Reshaping a minibinder against a DUF1579 domain-containing protein

The binder covers a patch of strands and loops, rich in methionine and glycine, on a DUF1579 domain-containing protein from Planctomycetota. Every structure and binding outcome here is computed, with nothing measured at the bench.

Target sequence: MPPQFYRFIGGHETMTRKRMAALLLWVVAMAPLTGCMPKMTIEDLKAMKPQRPAELDRLDAFVGTWESTGECTMAGLDETVKARMTETYRWDGDGWYLVSSGMFSMDEMGDMKGTGVWMYDSKAKKYRMSWVDSMGGMAVGESRYDEKKDTWTMKGSGYGPMGKTTSKAWFKFVDPDTMEWEWSEYGMGGLMKIMSMKGTSRRK

Starting binder, 75 residues: SRREKIERFVRKVKKELGLDPDYSMNEPMMLYILVNADDDELRKFLREMLEDNKDNPEIRKLIRELMKELFGEEA

In silico complex, binder last:
């Protein structure tokens, strides 16, 4: 009879003794550990230093200066708005994270500047990124590479003049120096798309 | 009225999603867009909302109820 049924049907003396014995053995085994736990040493701290994950190497594909053009569609606007972007991606932090800096402009609007950071979260097995810009916005997101589609996907959330929004994007290299992409921004917890942009980036 | 139906829909969505104040800051813009859209634009927005909320049955129900109230449509 499985132990779970033995417990539910009122417990035989044998099962009760086995459960009590197992509990006592566990308590006795744990008591010395709790009472005699050694302090952490410097060697322990050195052993905890993370190793650079190989997945960061995939970000090499983004390194360099990119010039981009895009068309933006906004909810409630009949016309598309053209956008231009220049972004530079560089390794920093001894190759632990990728830093981007860029200038972004839309028709007749002033320039917006932004800075981003990309890293790899080994525990979650995801790339993560953050962003801040000169419109008072910030965002965080996560990304993964889909080998079947040969496509990067991203999702995120951010804050700016319109409050909290969420986003989705995909990026695809059509060759090493050309990337196609689409970005969509959503309001009200993802209920309604408020903006989307499609574009092409070319390595300078 | 059409405006009252849309406003009620937005209130039900907010209640269902439990949105905090940060999300509600973009509500006035979305209400303005929805209330002032013509019938074809509004149908397009509601169909996009269905596509973008495949994983939320309660939100999809609210969207379908609004489509039926406004246009008599089933989605």
């Amino acid at each position: 009879m499985p132990p779970q049924f033995y417990r539910f049907i009122g417990g035989h003396e044998t099962m009760t003794r086995k459960r009590m014995a197992a509990l006592l053995l566990w308590v006795v085994a744990m008591a010395p550990l709790t009472g005699c736990m050694p302090k952490m040493t410097i060697e322990d701290l050195k052993a905890m230093k993370p190793q650079r994950p190989a997945e960061l190497d995939r970000l090499d594909a983004f390194v360099g200066t990119w010039e981009s053009t895009g068309e933006c569609t906004m909810a409630g606007l009949d016309e598309t708005v053209k956008a231009r972007m220049t972004e530079t991606y560089r390794w920093d932090g001894d190759g632990w994270y990728l830093v981007s800096s860029g200038m972004f402009s839309m028709d007749e609007m002033g320039d917006m500047k932004g800075t981003g950071v990309w890293m790899y979260d080994s525990k979650a097995k995801k790339y993560r990124m953050s962003w801040v810009d000169s419109m008072g916005g910030m965002a965080v997101g996560e990304s993964r590479y889909d080998e079947k589609k040969d496509t990067w996907t991203m999702k995120g959330s951010g804050y700016g003049p319109m409050g909290k929004t969420t986003s989705k994007a995909w990026f695809k290299f059509v060759d090493p120096d050309t990337m196609e992409w689409e970005w969509s921004e959503y309001g009200m917890g993802g209920l309604m798309k408020i903006m989307s942009m499609k574009g092409t980036s070319r390595r300078k | 009225s059409r405006r009252e139906k849309i406003e009620r829909f937005v209130r039900k969505v907010k209640k269902e999603l439990g949105l905090d104040p940060d999300y509600s800051m973009n509500e006035p813009m979305m209400l303005y867009i929805l209330v002032n859209a013509d019938d074809d634009e509004l149908r397009k927005f509601l169909r996009e909302m269905l596509e973008d909320n495949k994983d939320n049955p309660e939100i999809r129900k609210l969207i379908r109820e609004l489509m039926k109230e406004l246009f008599g449509e089933e989605a």

The binder's second helix lies across the patch, flanked by its first and third. Each mutant is built on and compared with the incumbent, the best design so far.

1. Annotation for L34H: predicted to be strongly affinity-reducing. In helix 2, Leu34 rests against the target's Met192, whereas the histidine mutant has no reliably modelled binding position. A polar ring probably suits this greasy spot poorly. Leucine stays.

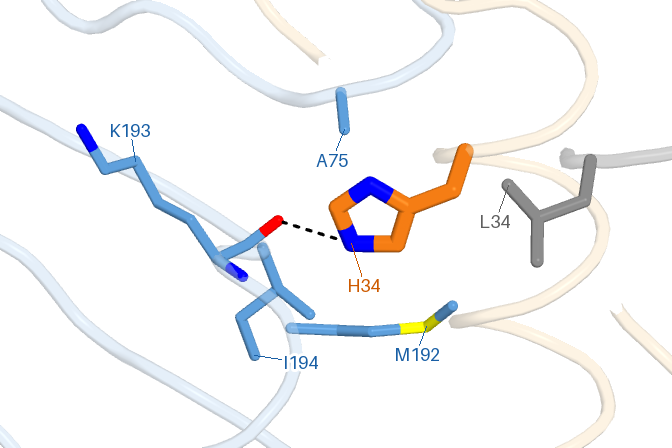
L34H near target Ala75, Met192, Lys193 and Ile194, with the old side chain gray, the new one orange and the target's residues blue. Only one of the repeated predictions is pictured each time, with dashes for its possible hydrogen bonds; the description keeps to bonds found in a majority of the models.

2. For the binder in complex with the target, F45M is predicted to be roughly affinity-neutral. Phe45, in helix 3, leans on target Met192, while methionine only grazes that residue and Gly76. The ring alone seems to offer little advantage, and the incumbent stands.

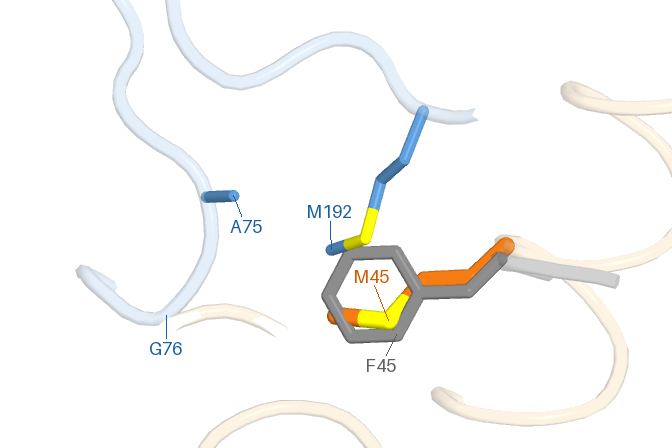
F45M beside target Ala75, Gly76 and Met192.

3. Here's what D22S, M30L and N53K together do to this binder: they lower predicted affinity. In helix 2, Asp22 meets target Tyr159 and Lys164, and Met30 nestles among target Gly187, Met188, Met192 and Ile194. Asn53, in helix 3, hydrogen-bonds to the backbone of target Leu191. The mutant cannot be placed with confidence, so the loss cannot be traced to one change. None is kept.

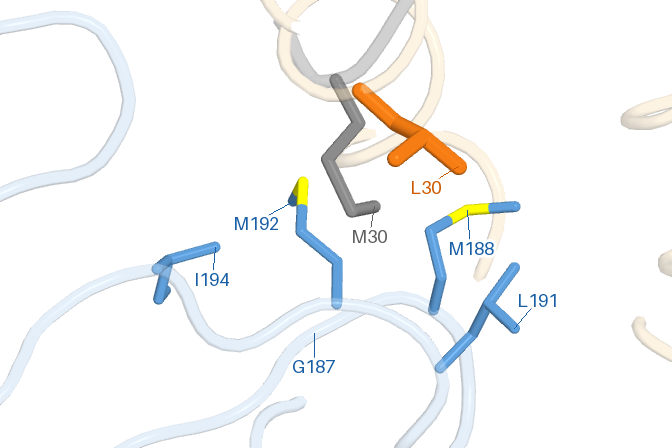
M30L among target Gly187, Met188, Leu191, Met192 and Ile194.

4. Annotation for F45Y: predicted to be affinity-enhancing. Tyrosine preserves phenylalanine's contact with target Met192, adds one with Ala75 and hydrogen-bonds to the backbone of Gly76. The hydroxyl likely explains the gain by giving a hydrophobic side chain a polar anchor on the loop. This mutant becomes the incumbent.

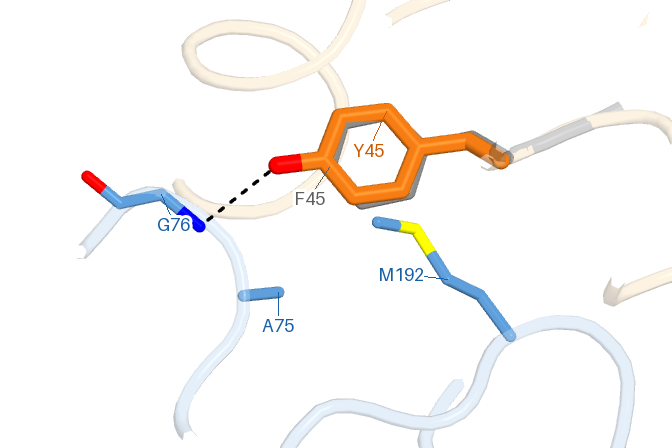
F45Y beside target Ala75, Gly76 and Met192.

5. In complex with the target, the variant combining K5I, V10L and E41K is predicted to gain affinity. In helix 1, position 5 has no lasting target contact either way, while Leu10 settles against target Met188, which valine only brushed. In helix 3, Lys41 replaces a like-charge encounter with target Asp78 with a salt bridge. Better packing and charge pairing are both plausible causes, but neither is isolated. All three changes carry forward.

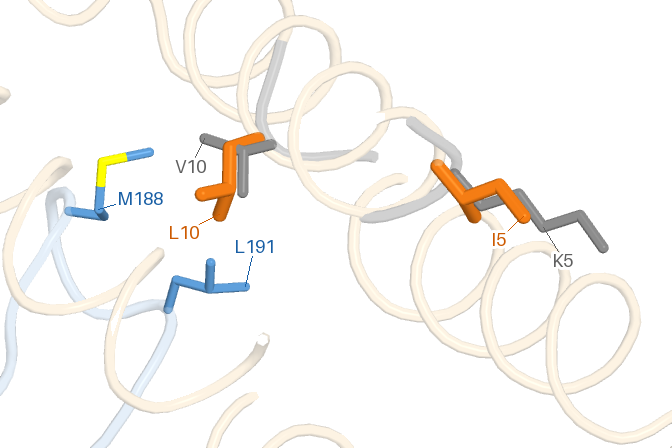
V10L and K5I, shown with target Met188 and Leu191.

6. Here's what D52Q does to this binder: it lowers predicted affinity. Like Asp52 in helix 3, glutamine touches and hydrogen-bonds to target Tyr186, and it adds a bond to the Gly190 backbone. These contacts do not explain the decline. Aspartate stays.

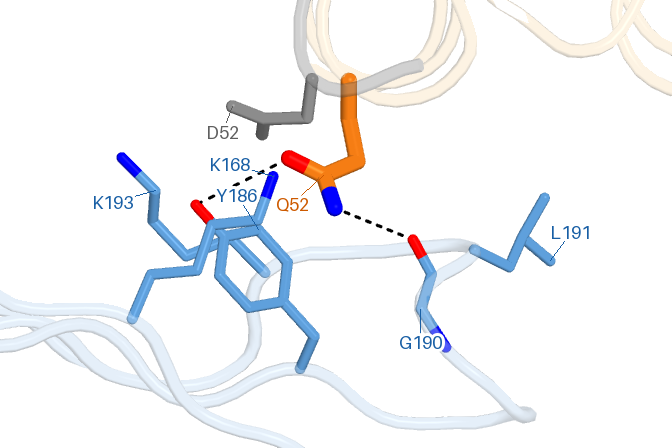
D52Q near target Lys168, Tyr186, Gly190, Leu191 and Lys193.

7. Annotation for M49W: predicted to be strongly affinity-reducing. Met49, in helix 3, fits against target Leu191 and Met192, but with tryptophan no dependable complex emerges. The rigid double ring may be too bulky for a space that a flexible chain can fill. Methionine stays.

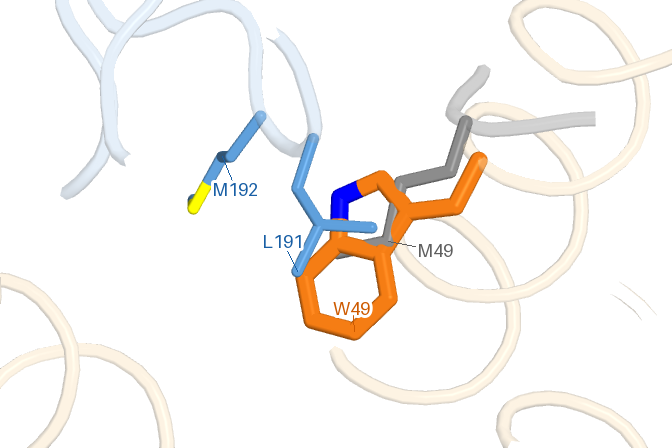
M49W beside target Leu191 and Met192.

8. For the binder in complex with the target, M30I is predicted to be an affinity-enhancing change. In the incumbent, Met30 touches target Gly187, Met188 and Met192 but no longer Ile194. Isoleucine reaches all of them, while binder Asp22 gains packing with target Lys164 and binder Tyr23 with target Thr166. A compact, branched side chain may seat helix 2 more snugly. This is the new incumbent.

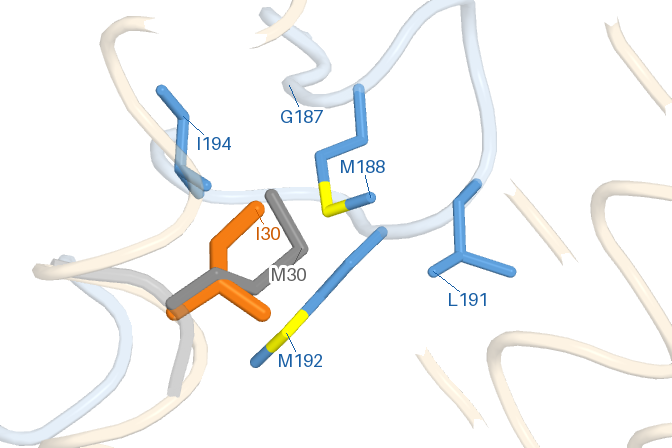
M30I among target Gly187, Met188, Leu191, Met192 and Ile194.

9. Here's what D22E, Y23F and N53E together do to this binder: they sharply lower predicted affinity. Asp22 hydrogen-bonds to target Tyr159 and pairs backbones with Lys164. Binder Tyr23 lies against target Lys164, Thr166 and Gly189, and binder Asn53 bonds to the target's Leu191 backbone. The mutant's placement is uncertain. Both poorly faring combinations so far alter positions 22 and 53, which hints at their importance without proving it. The incumbent stands.

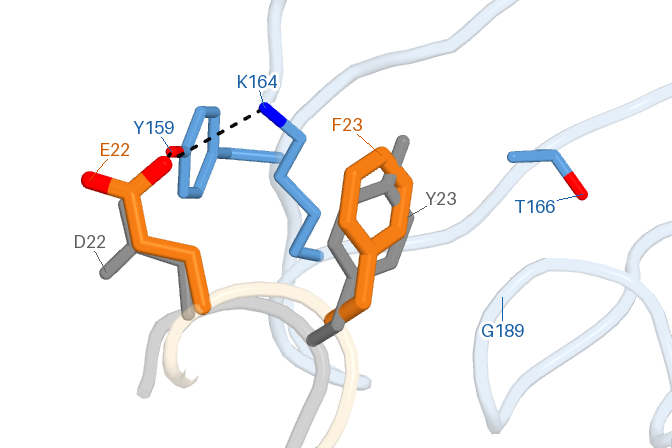
Y23F and D22E near target Tyr159, Lys164, Thr166 and Gly189.

10. Annotation for L17K: predicted to be about affinity-neutral. Leu17, in helix 1, skims target Met188 and Gly189. Lysine contacts Gly189 and hydrogen-bonds to its backbone, but binder Asp22 loses its packing with target Lys164. Gain and loss may cancel, and leucine is retained.

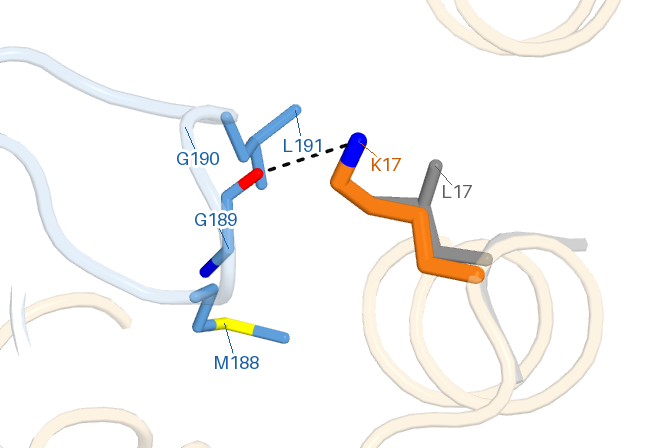
L17K beside target Met188, Gly189, Gly190 and Leu191.

11. In complex with the target, the S24N variant is predicted to leave affinity much as it was. Ser24, in helix 2, makes no steady contact, and asparagine just brushes target Met188. Among other shifts, backbone pairing with target Lys164 passes from binder Asp22 to Tyr23. The contacts seem rearranged without being improved, and serine stays.

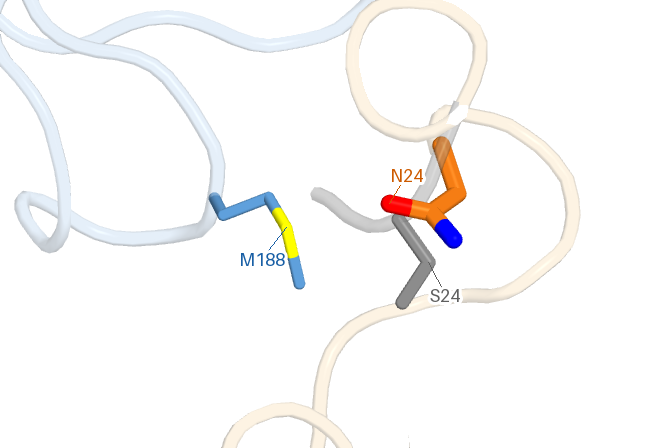
S24N near target Met188.

12. Here's what M25F, E27K and L34N together do to this binder: they greatly lower predicted affinity. These helix 2 positions originally touch target Gly163, Met188 and Met192, respectively, and the mutant yields no trustworthy bound structure. Another polar replacement for Leu34 echoes L34H, though the other changes may contribute. All are discarded.

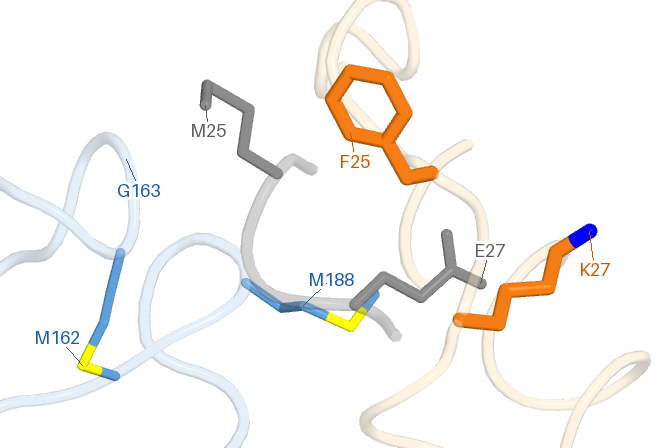
M25F and E27K, laid onto the earlier design's pose, with target Met162, Gly163 and Met188.

13. Annotation for M29L: predicted to be essentially affinity-neutral. Met29, in helix 2, touches target Met162 and Ile194, whereas leucine keeps only a faint contact with Met162. That packing appears to matter little, but the incumbent is unchanged.

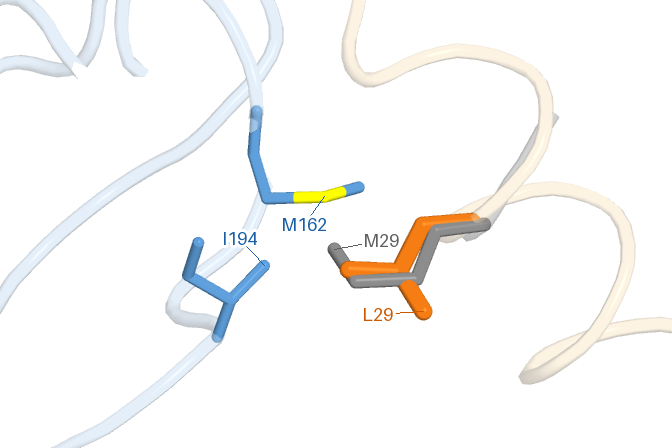
M29L beside target Met162 and Ile194.

14. For the binder in complex with the target, the combination of M29A, Y45F and D52E is predicted to reduce affinity. Ala29 hardly reaches target Met162, Phe45 gives up the hydrogen bond to target Gly76, and binder Tyr23 loses target Thr166. Glu52 keeps its hold on target Tyr186 and adds a salt bridge to Lys193, evidently not enough to compensate. Undoing F45Y is a likely contributor, though the changes are not separated here. None is adopted.

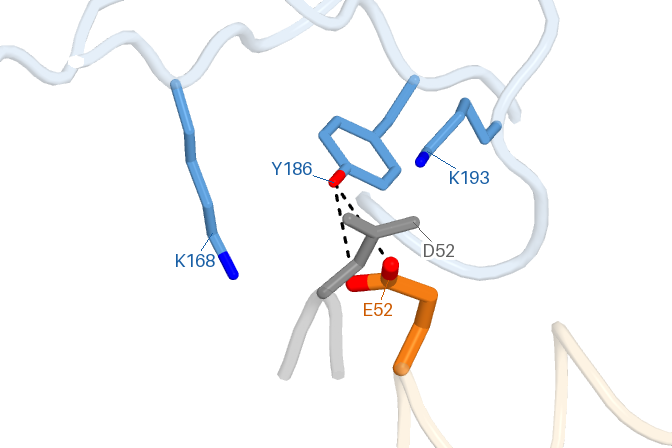
D52E near target Lys168, Tyr186 and Lys193.

15. Here's what I30Y does to this binder: it lowers predicted affinity steeply. Tyrosine touches the same target residues as isoleucine, and some contacts appear elsewhere. However, binder Asp22 loses both packing and backbone pairing with target Lys164, and binder Tyr23 loses target Thr166. The larger ring probably nudges the start of helix 2 out of place. Isoleucine stays.

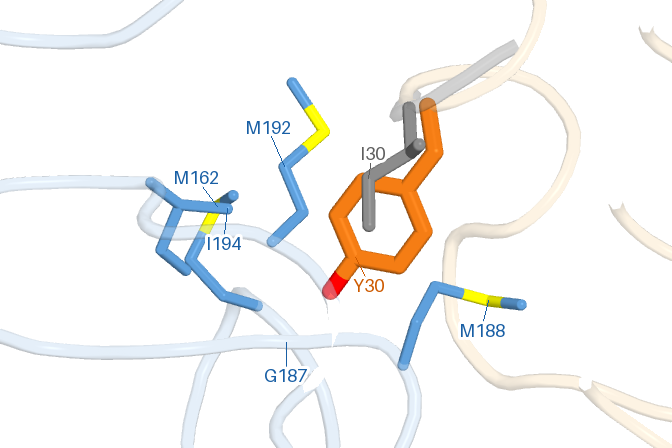
I30Y among target Met162, Gly187, Met188, Met192 and Ile194.

The best design is mutant 8, carrying K5I, V10L, M30I, E41K and F45Y. It is predicted to bind far better than the starting design, with a confidently modelled interface.

Final sequence: SRREIIERFLRKVKKELGLDPDYSMNEPMILYILVNADDDKLRKYLREMLEDNKDNPEIRKLIRELMKELFGEEA

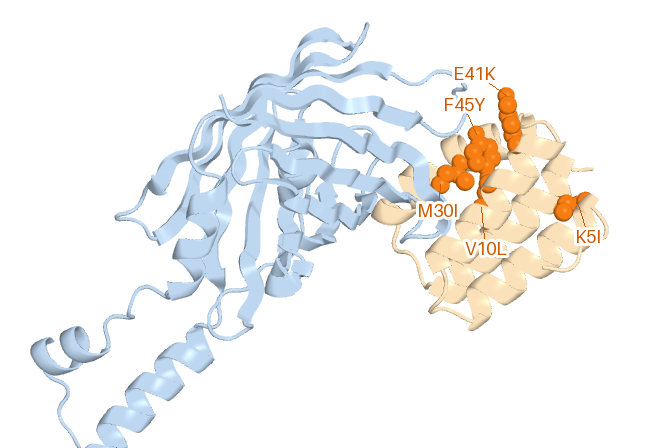
The final complex, with the target pale blue, the binder pale orange and side chains that differ from the start as orange spheres.

The predictions favor a binder that covers the target's Met188, Leu191, Met192 and Ile194 with moderately sized hydrophobic side chains: isoleucine at 30, leucine at 34 and methionine at 49, supported by Phe9, Leu10 and Val13. Around this core they favor tyrosine at 45 to bond with the target's Gly76 backbone, aspartate at 52 facing target Tyr186 and, less certainly, lysine at 41 opposite target Asp78. The binder's Asp22, Tyr23, Asn26 and Asn53 supply backbone hydrogen bonds or packing that seem worth preserving, although none was tested alone. Positions 17, 24 and 29 tolerate the single changes tried. The predictions argue against large rings at 30 or 49, polar residues at 34, and assuming that an extra hydrogen bond or salt bridge will improve a design.